Designing a minibinder against NIF3 from Cysteiniphilum

The target was the NGG1p interacting factor NIF3 from Cysteiniphilum, possibly a single domain of the full protein.

Target sequence: MHQIYVYVPESHKEAVKDALFEIGIGEFGGYSHCCWETQGTGQFKPLDGSHPVVGAVGSIHHEPEYKLEFLCDCETKLKKILTALKSSHPYETPAYGVIKLESY

Starting binder, 94 residues: GLRRLAEEALELGRDIFSPREMGYVVEALEEALRLGEREGRIAFYKIKKIIAALADEDDEVAARAAIPSLRYTFKDSSPRVGERLLEAAERRLQ

The predicted pose of the binder on its target:
């Protein structure tokens, strides 16, 4: 069992969800399209030589965004999942992670 | 920058799309230029992503994920913007 999480701006949170649902993520216990979302504020300071989508080099920027969380038994699909997540995300380098969960 | 993304998209697209369909690529790139800086950059990146995924060993997962993302990026633009490109891309996935 894995938890997948990603931080995404509101403009594309549904695009990321849809991309993962299309490959079968979010199916759990007789339900489909399962996702947890938490609204928050991302913070970053673009460095010299970066090509920021939002903000300016050298300034701290705050961006409204969502943390999306999915549970899946996705060991054999993990590469496909990350491809779908990255390809649907508006940023070239999305903030995401994958946590393997213990089975107790 | 944006100019490089556009040039790369056009180069890759010529190997995949007919001359008429390349008109759809140009149409989408022109609308991306009309969007604000944020949405325009997202649109350029997604157009390139779709074309690269189709050119690079038919990366179906990447292409199928990027197509709706571009549609969301253009959602507040003219309703027909980008749809010809997206339909052409979807036909390539069949």

The site took in two helical stretches of the target, E14 to I23 and K80 to S88, along with E63 on a strand and loop residues around H12, V53 and P90. The binder faced it with its third and fourth helices. All structures and binding effects described here were computed, and none was measured. Changes were always made to the binder, and each step was compared with the working design, the best one up to that point.

Step 1 changed R to I at position 38, in the third helix, where the arginine lay against the target's V53 and V54 and formed a salt bridge with E63. Predicted binding was weaker, and the change was dropped. Isoleucine still reached both valines, and the binder's T73 came to rest against the target's H12, but the salt bridge was gone. Arginine probably suited this spot because it offers both a hydrocarbon stem and a charged tip.

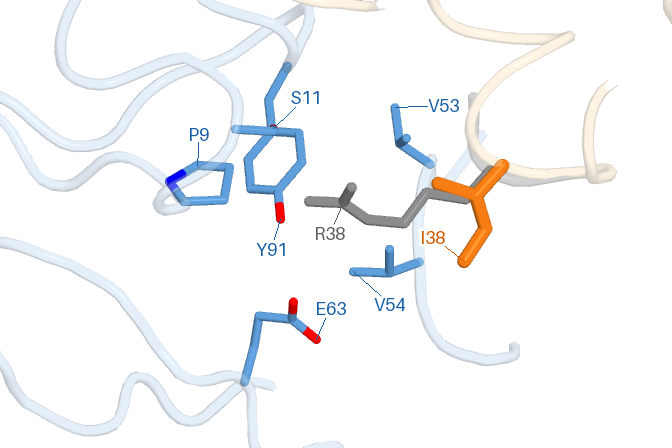
R to I at position 38 near the target's V53, V54 and E63, with the old side chain gray, the new one orange and target residues blue. In every panel, a dashed line is a polar contact in that particular model; the text follows the consensus of the predictions, so the two can differ.

Step 2 combined R to K at position 41, A to L at position 62 and S to T at position 69. R41 had grazed the target's H51 and P52, and A62 its T83 and S87, while S69 sat against the target's S88 and hydrogen-bonded to its backbone. The variant was a far poorer predicted binder and was discarded. It could not be placed reliably on the target. Extra bulk at 62 or 69 may have crowded the helix, but no single change could be blamed.

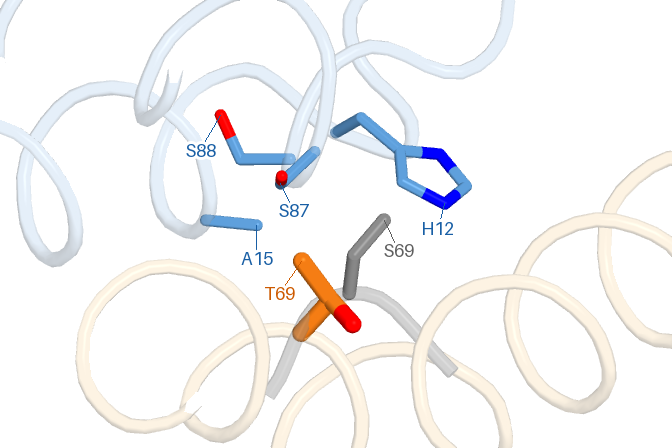
S to T at position 69, with the target's H12, A15, S87 and S88.

Step 3 changed V to S at position 61, a fourth-helix residue nestled against the target's K80, T83 and A84. This was predicted to diminish binding greatly, so valine stayed. No dependable complex emerged. Serine is smaller and polar, and likely a poor partner for the methyl groups and lysine stem of this patch.

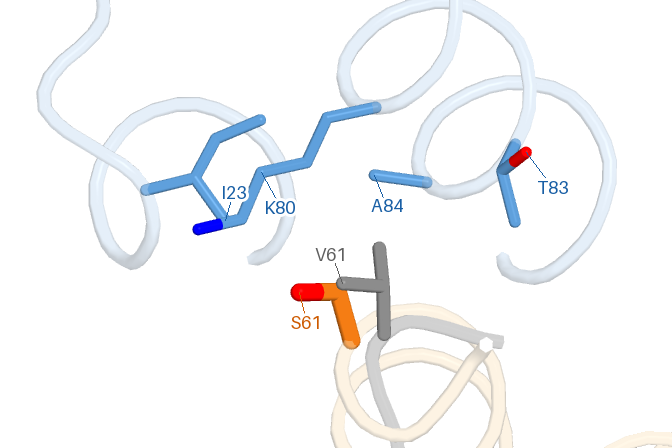
V to S at position 61, with the target's I23, K80, T83 and A84.

Step 4 made R to Q at position 38, I to V at position 42 and A to G at position 62. R38 had contacted the target's V53, V54 and E63, I42 had rested on V53 and P90, and A62 had brushed T83 and S87. Predicted affinity was lower, and the set was rejected. The binding arrangement was uncertain. Loss of charge, less nonpolar surface and glycine's tendency to loosen a helix could each have contributed.

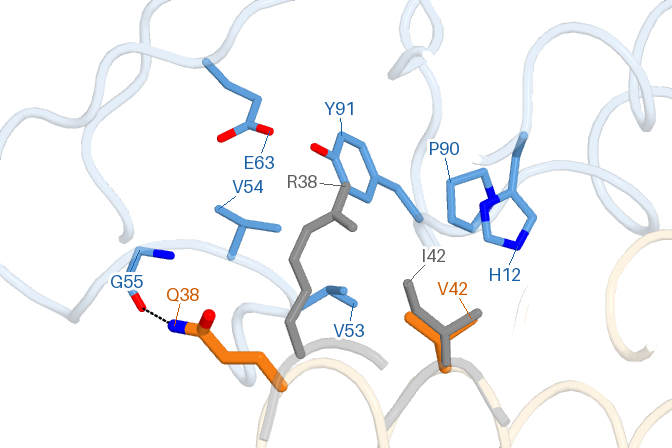
R to Q at position 38 and I to V at position 42, near the target's V53, V54, E63 and P90.

Step 5 changed V to A at position 61, again replacing the side chain that met the target's K80, T83 and A84. Predicted binding was much weaker, and valine was retained. The complex again could not be modelled with confidence. Since alanine is nonpolar and favors helices, polarity alone was unlikely to explain the serine result. The patch seemed to need valine's bulk.

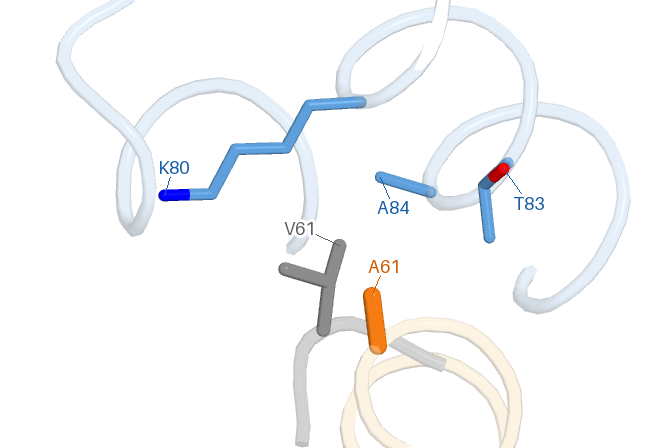
V to A at position 61, with the target's K80, T83 and A84.

Step 6 changed Y to L at position 45, in the third helix, where the tyrosine leaned on the target's E92. The change was predicted to be beneficial and entered the working design. Leucine leaned on the same residue, so the contacts did not explain the gain. It may have fitted the glutamate's stem more easily, or steadied the binder's helix.

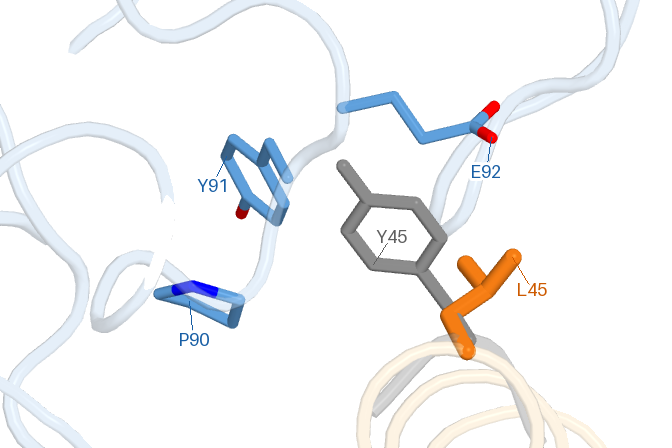
Y to L at position 45, with the target's P90, Y91 and E92.

Step 7 brought together R to K at position 41, A to Y at position 65 and A to D at position 66. R41 had lain against the target's H51, A65 against A84 and S87, and A66 at the edge of S87. Predicted affinity was far lower, and none of the changes was kept. No trustworthy placement was found. An alanine in direct contact often leaves little room for a ring, which made tyrosine a plausible culprit, though it was not tested alone.

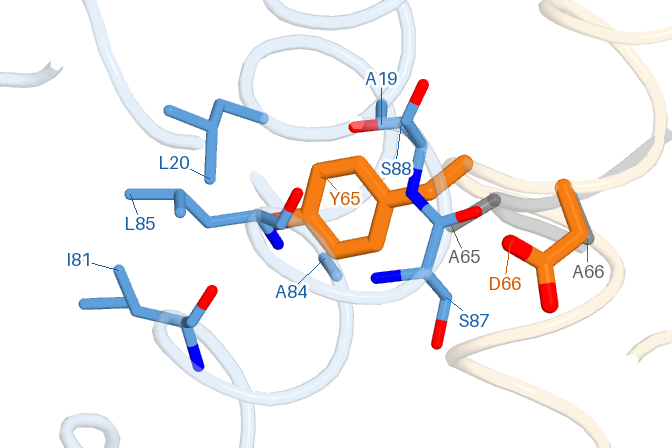
A to Y at position 65 and A to D at position 66, laid onto the earlier design's pose near the target's A84, S87 and S88.

Step 8 changed P to I at position 68, where the proline sat in the fourth helix without lasting target contact. This was predicted to boost binding greatly, and it joined L45 in the working design. Isoleucine settled onto the target's A15, D18 and A19, and the binder's R41 gained a salt bridge with the target's E92. The two alanines offered a shallow nonpolar surface that a branched side chain could cover. Removing proline, which cannot donate a backbone hydrogen bond, may also have made the helix more regular.

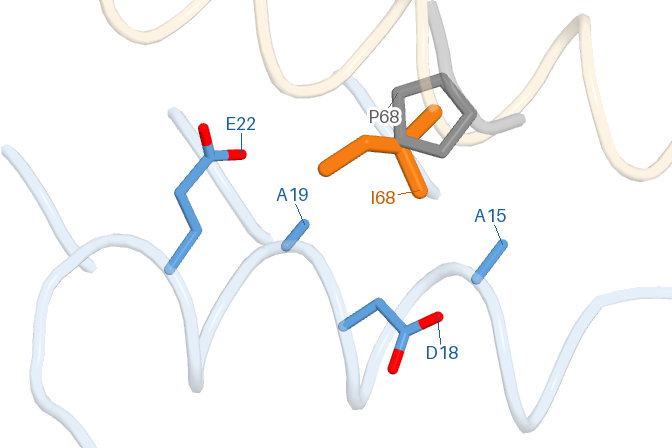
P to I at position 68, with the target's A15, D18, A19 and E22.

Step 9 made K to H at position 49, D to N at position 59 and I to M at position 68. K49 had rested on the target's S87, D59 in a binder loop had skimmed T83, and I68 had covered A15, D18 and A19. The result was a poorer predicted binder and was set aside. H49 only grazed S87, N59 still skimmed T83, and methionine gave up A15 while reaching E22. The binder's V61 and A65 picked up the target's I23 and S88 respectively, but R41 lost its salt bridge. Uncovering A15 may have mattered, although the changes could not be separated.

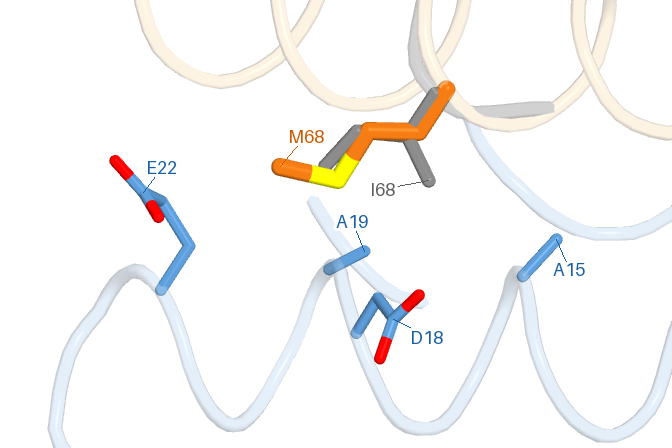
I to M at position 68, with the target's A15, D18, A19 and E22.

Step 10 changed R to H at position 64, a fourth-helix residue with no persistent target contact. Predicted binding was weaker, so arginine remained. Histidine made no lasting contact either, and the R41 salt bridge disappeared. The cause was unclear, though arginine may have helped through helix stability or longer-range attraction to the target's acidic residues.

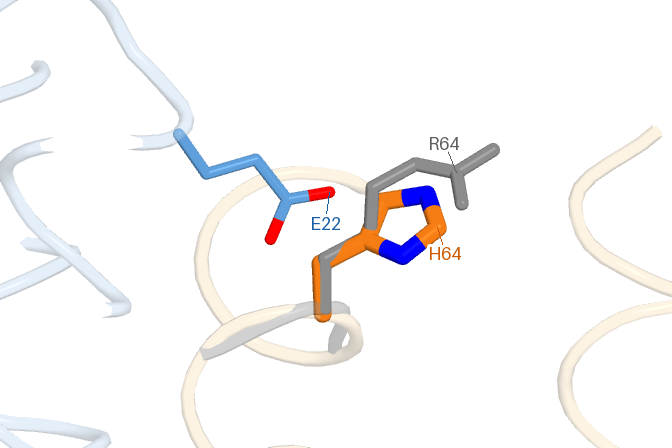
R to H at position 64, with the target's E22.

Step 11 changed I to R at position 68, replacing the isoleucine over the target's A15, D18 and A19. The change was predicted to be strongly deleterious and was not adopted. Arginine kept those contacts and added salt bridges to D18 and E22. The binder's A65 also reached the target's S88, while R41 lost its bridge to E92. Exposed salt bridges often bring little net gain because the charges must shed water, and here they probably could not replace a compact nonpolar fit.

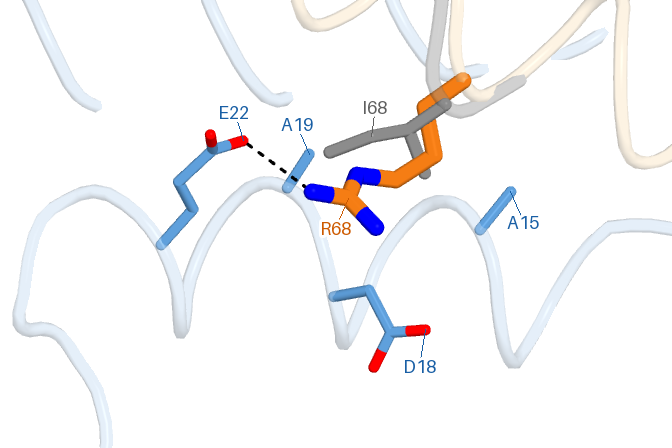
I to R at position 68, with the target's A15, D18, A19 and E22.

Step 12 combined R to Q at position 41, I to R at position 42 and R to L at position 64. R41 had touched the target's V53 and paired with E92, I42 had sat among H12, V53 and P90, and R64 had made no regular contact. Predicted affinity fell sharply, and the variant was discarded. Q41 and L64 had no stable partners, and R42 only brushed V53 and V54. The binder's R38 also lost V54 and E63, and L45 lost E92. Putting a charge in the largely nonpolar seat of I42 may have dislodged the third helix, but that change was never isolated.

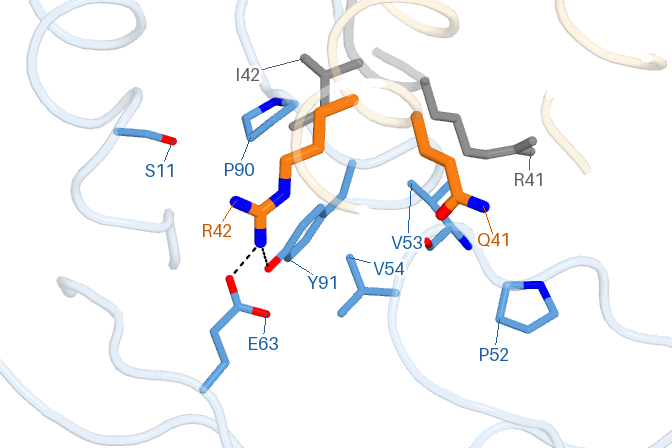
I to R at position 42 and R to Q at position 41, near the target's V53, V54, P90 and E92.

Step 13 changed K to F at position 46, where the lysine hydrogen-bonded to the backbone of the target's S87 and H89. The change was predicted to be roughly neutral, and the working design kept lysine. Phenylalanine lay against the target's H12, S88, H89 and P90. Meanwhile the binder's K49 formed hydrogen bonds to the target backbone at K86 and H89, A65 reached S88, and R41 lost its salt bridge. The ring's contacts and the neighboring lysine's new role seemed to offset the losses.

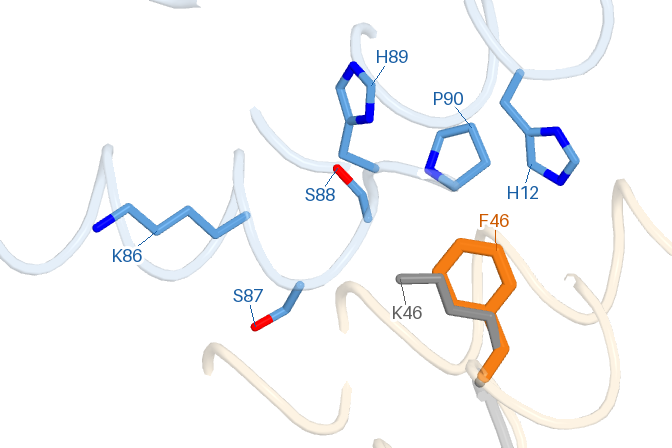
K to F at position 46, with the target's H12, S87, S88, H89 and P90.

Step 14 changed R to Y at position 41, where the arginine met the target's V53 and bridged to E92. Predicted binding was about the same, and the change was not carried forward. Tyrosine kept V53 without the salt bridge. That suggested the bridge was replaceable, and that its loss in other steps was not a sufficient explanation for their outcomes.

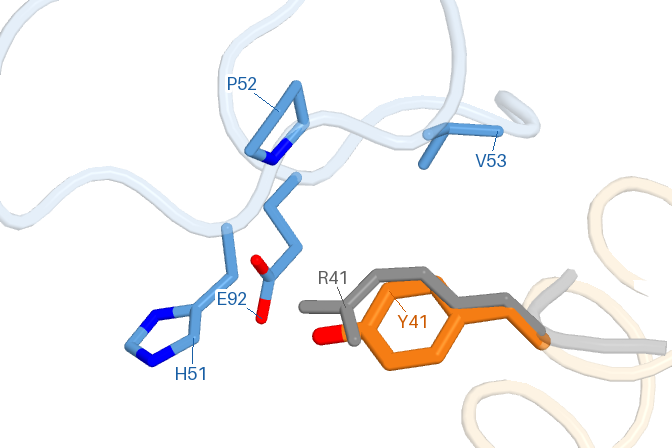
R to Y at position 41, with the target's H51, P52, V53 and E92.

Step 15 made L to V at position 33, A to E at position 52 and G to L at position 82, in the binder's second, third and fifth helices. None of the old residues had sustained contact with the target. Predicted binding was stronger, and all three changes entered the working design. The new residues also stayed off the interface, so any benefit was presumably indirect. Replacing a helical glycine can stabilize a fold, but no single change could be given the credit.

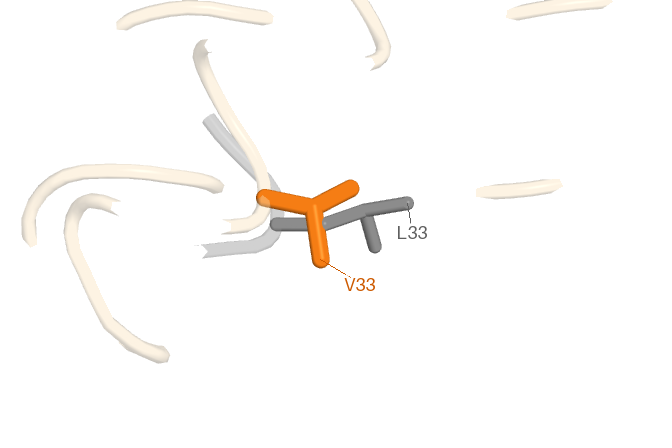
L to V at position 33, with no target residue close enough to be drawn.

Step 16 changed V to A at position 81, a fifth-helix residue away from the interface. Predicted affinity was essentially unchanged, and valine stayed. Alanine was likewise out of contact, although the binder's Y72 now rested on the target's D18. The fold apparently tolerated the smaller side chain.

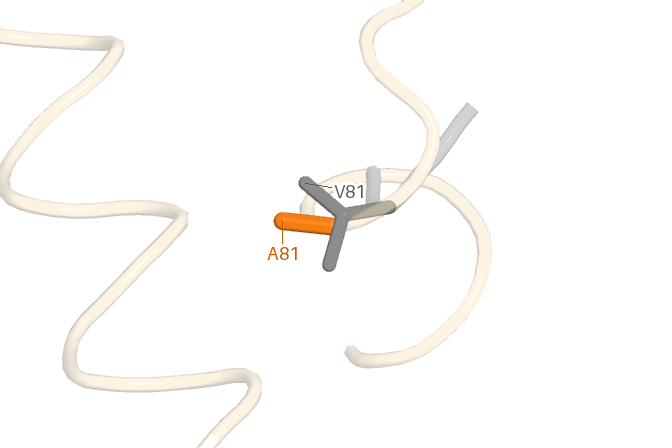
V to A at position 81, with no target residue close enough to be drawn.

Step 17 changed K to Y at position 49, where the lysine by then only grazed the target's S87. This was predicted to diminish binding and was rejected. Tyrosine made fuller contact with S87, while the R41 salt bridge was lost. A flexible, positive side chain may have been better suited to the exposed backbone carbonyls at the end of this target helix.

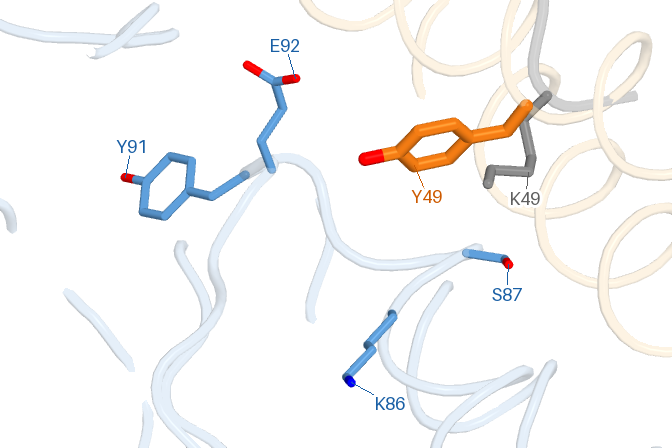
K to Y at position 49, with the target's K86, S87, Y91 and E92.

Step 18 combined E to L at position 39, A to V at position 62 and Y to S at position 72. E39 had brushed the target's S11 and H12, and A62 its T83 and S87, while Y72 lay across E14 and A15 and hydrogen-bonded to D18. Predicted binding was far weaker, and the working design stood. L39 had no lasting contact, V62 touched as lightly as alanine had, and R41 lost its bridge. S72 only skimmed the target's S11, H12 and A15. Losing the tyrosine's ring and hydrogen bond was the likeliest cause, though it was not tested separately.

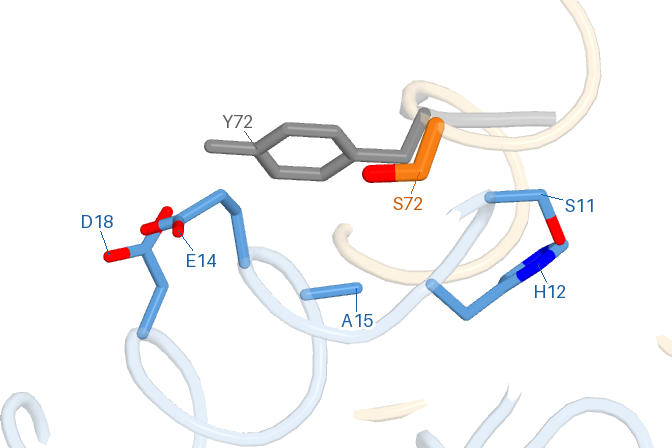
Y to S at position 72, with the target's S11, H12, E14, A15 and D18.

The best design overall was the one from step 15. It carried Y to L at position 45, P to I at position 68, L to V at position 33, A to E at position 52 and G to L at position 82. It was a far better predicted binder than the start, and its interface was modelled with confidence.

Final binder: GLRRLAEEALELGRDIFSPREMGYVVEALEEAVRLGEREGRIAFLKIKKIIEALADEDDEVAARAAIISLRYTFKDSSPRVLERLLEAAERRLQ

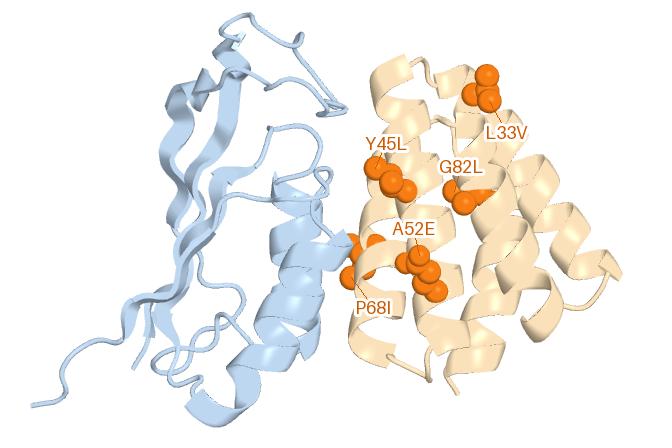
The whole final complex, with the target pale blue, the binder pale orange and side chains that differ from the start as orange spheres.

The predictions favored branched nonpolar side chains where the binder's fourth helix met the target's helices: isoleucine at 68 over A15, D18 and A19, and valine at 61 against K80, T83 and A84. These positions had the clearest evidence. Around them, the binder's small A65 and S69 fitted against the target's A84, S87 and S88, Y72 covered E14 and A15 while bonding to D18, and T73 bonded to H12. Those residues were never varied alone, so keeping them was a cautious default.

On the third helix, the predictions favored arginine at 38 for the target's V54 and E63, and leucine at 45 against E92. Isoleucine at 42, against H12 and P90, was replaced only in combinations, which were poorer predicted binders. Position 41 accepted arginine or tyrosine, and 46 accepted lysine or phenylalanine. The predictions argued against shrinking position 61, proline or arginine at 68, isoleucine at 38, tyrosine at 49 and histidine at 64. Covering the target's small nonpolar patches appeared more useful than adding salt bridges beside them.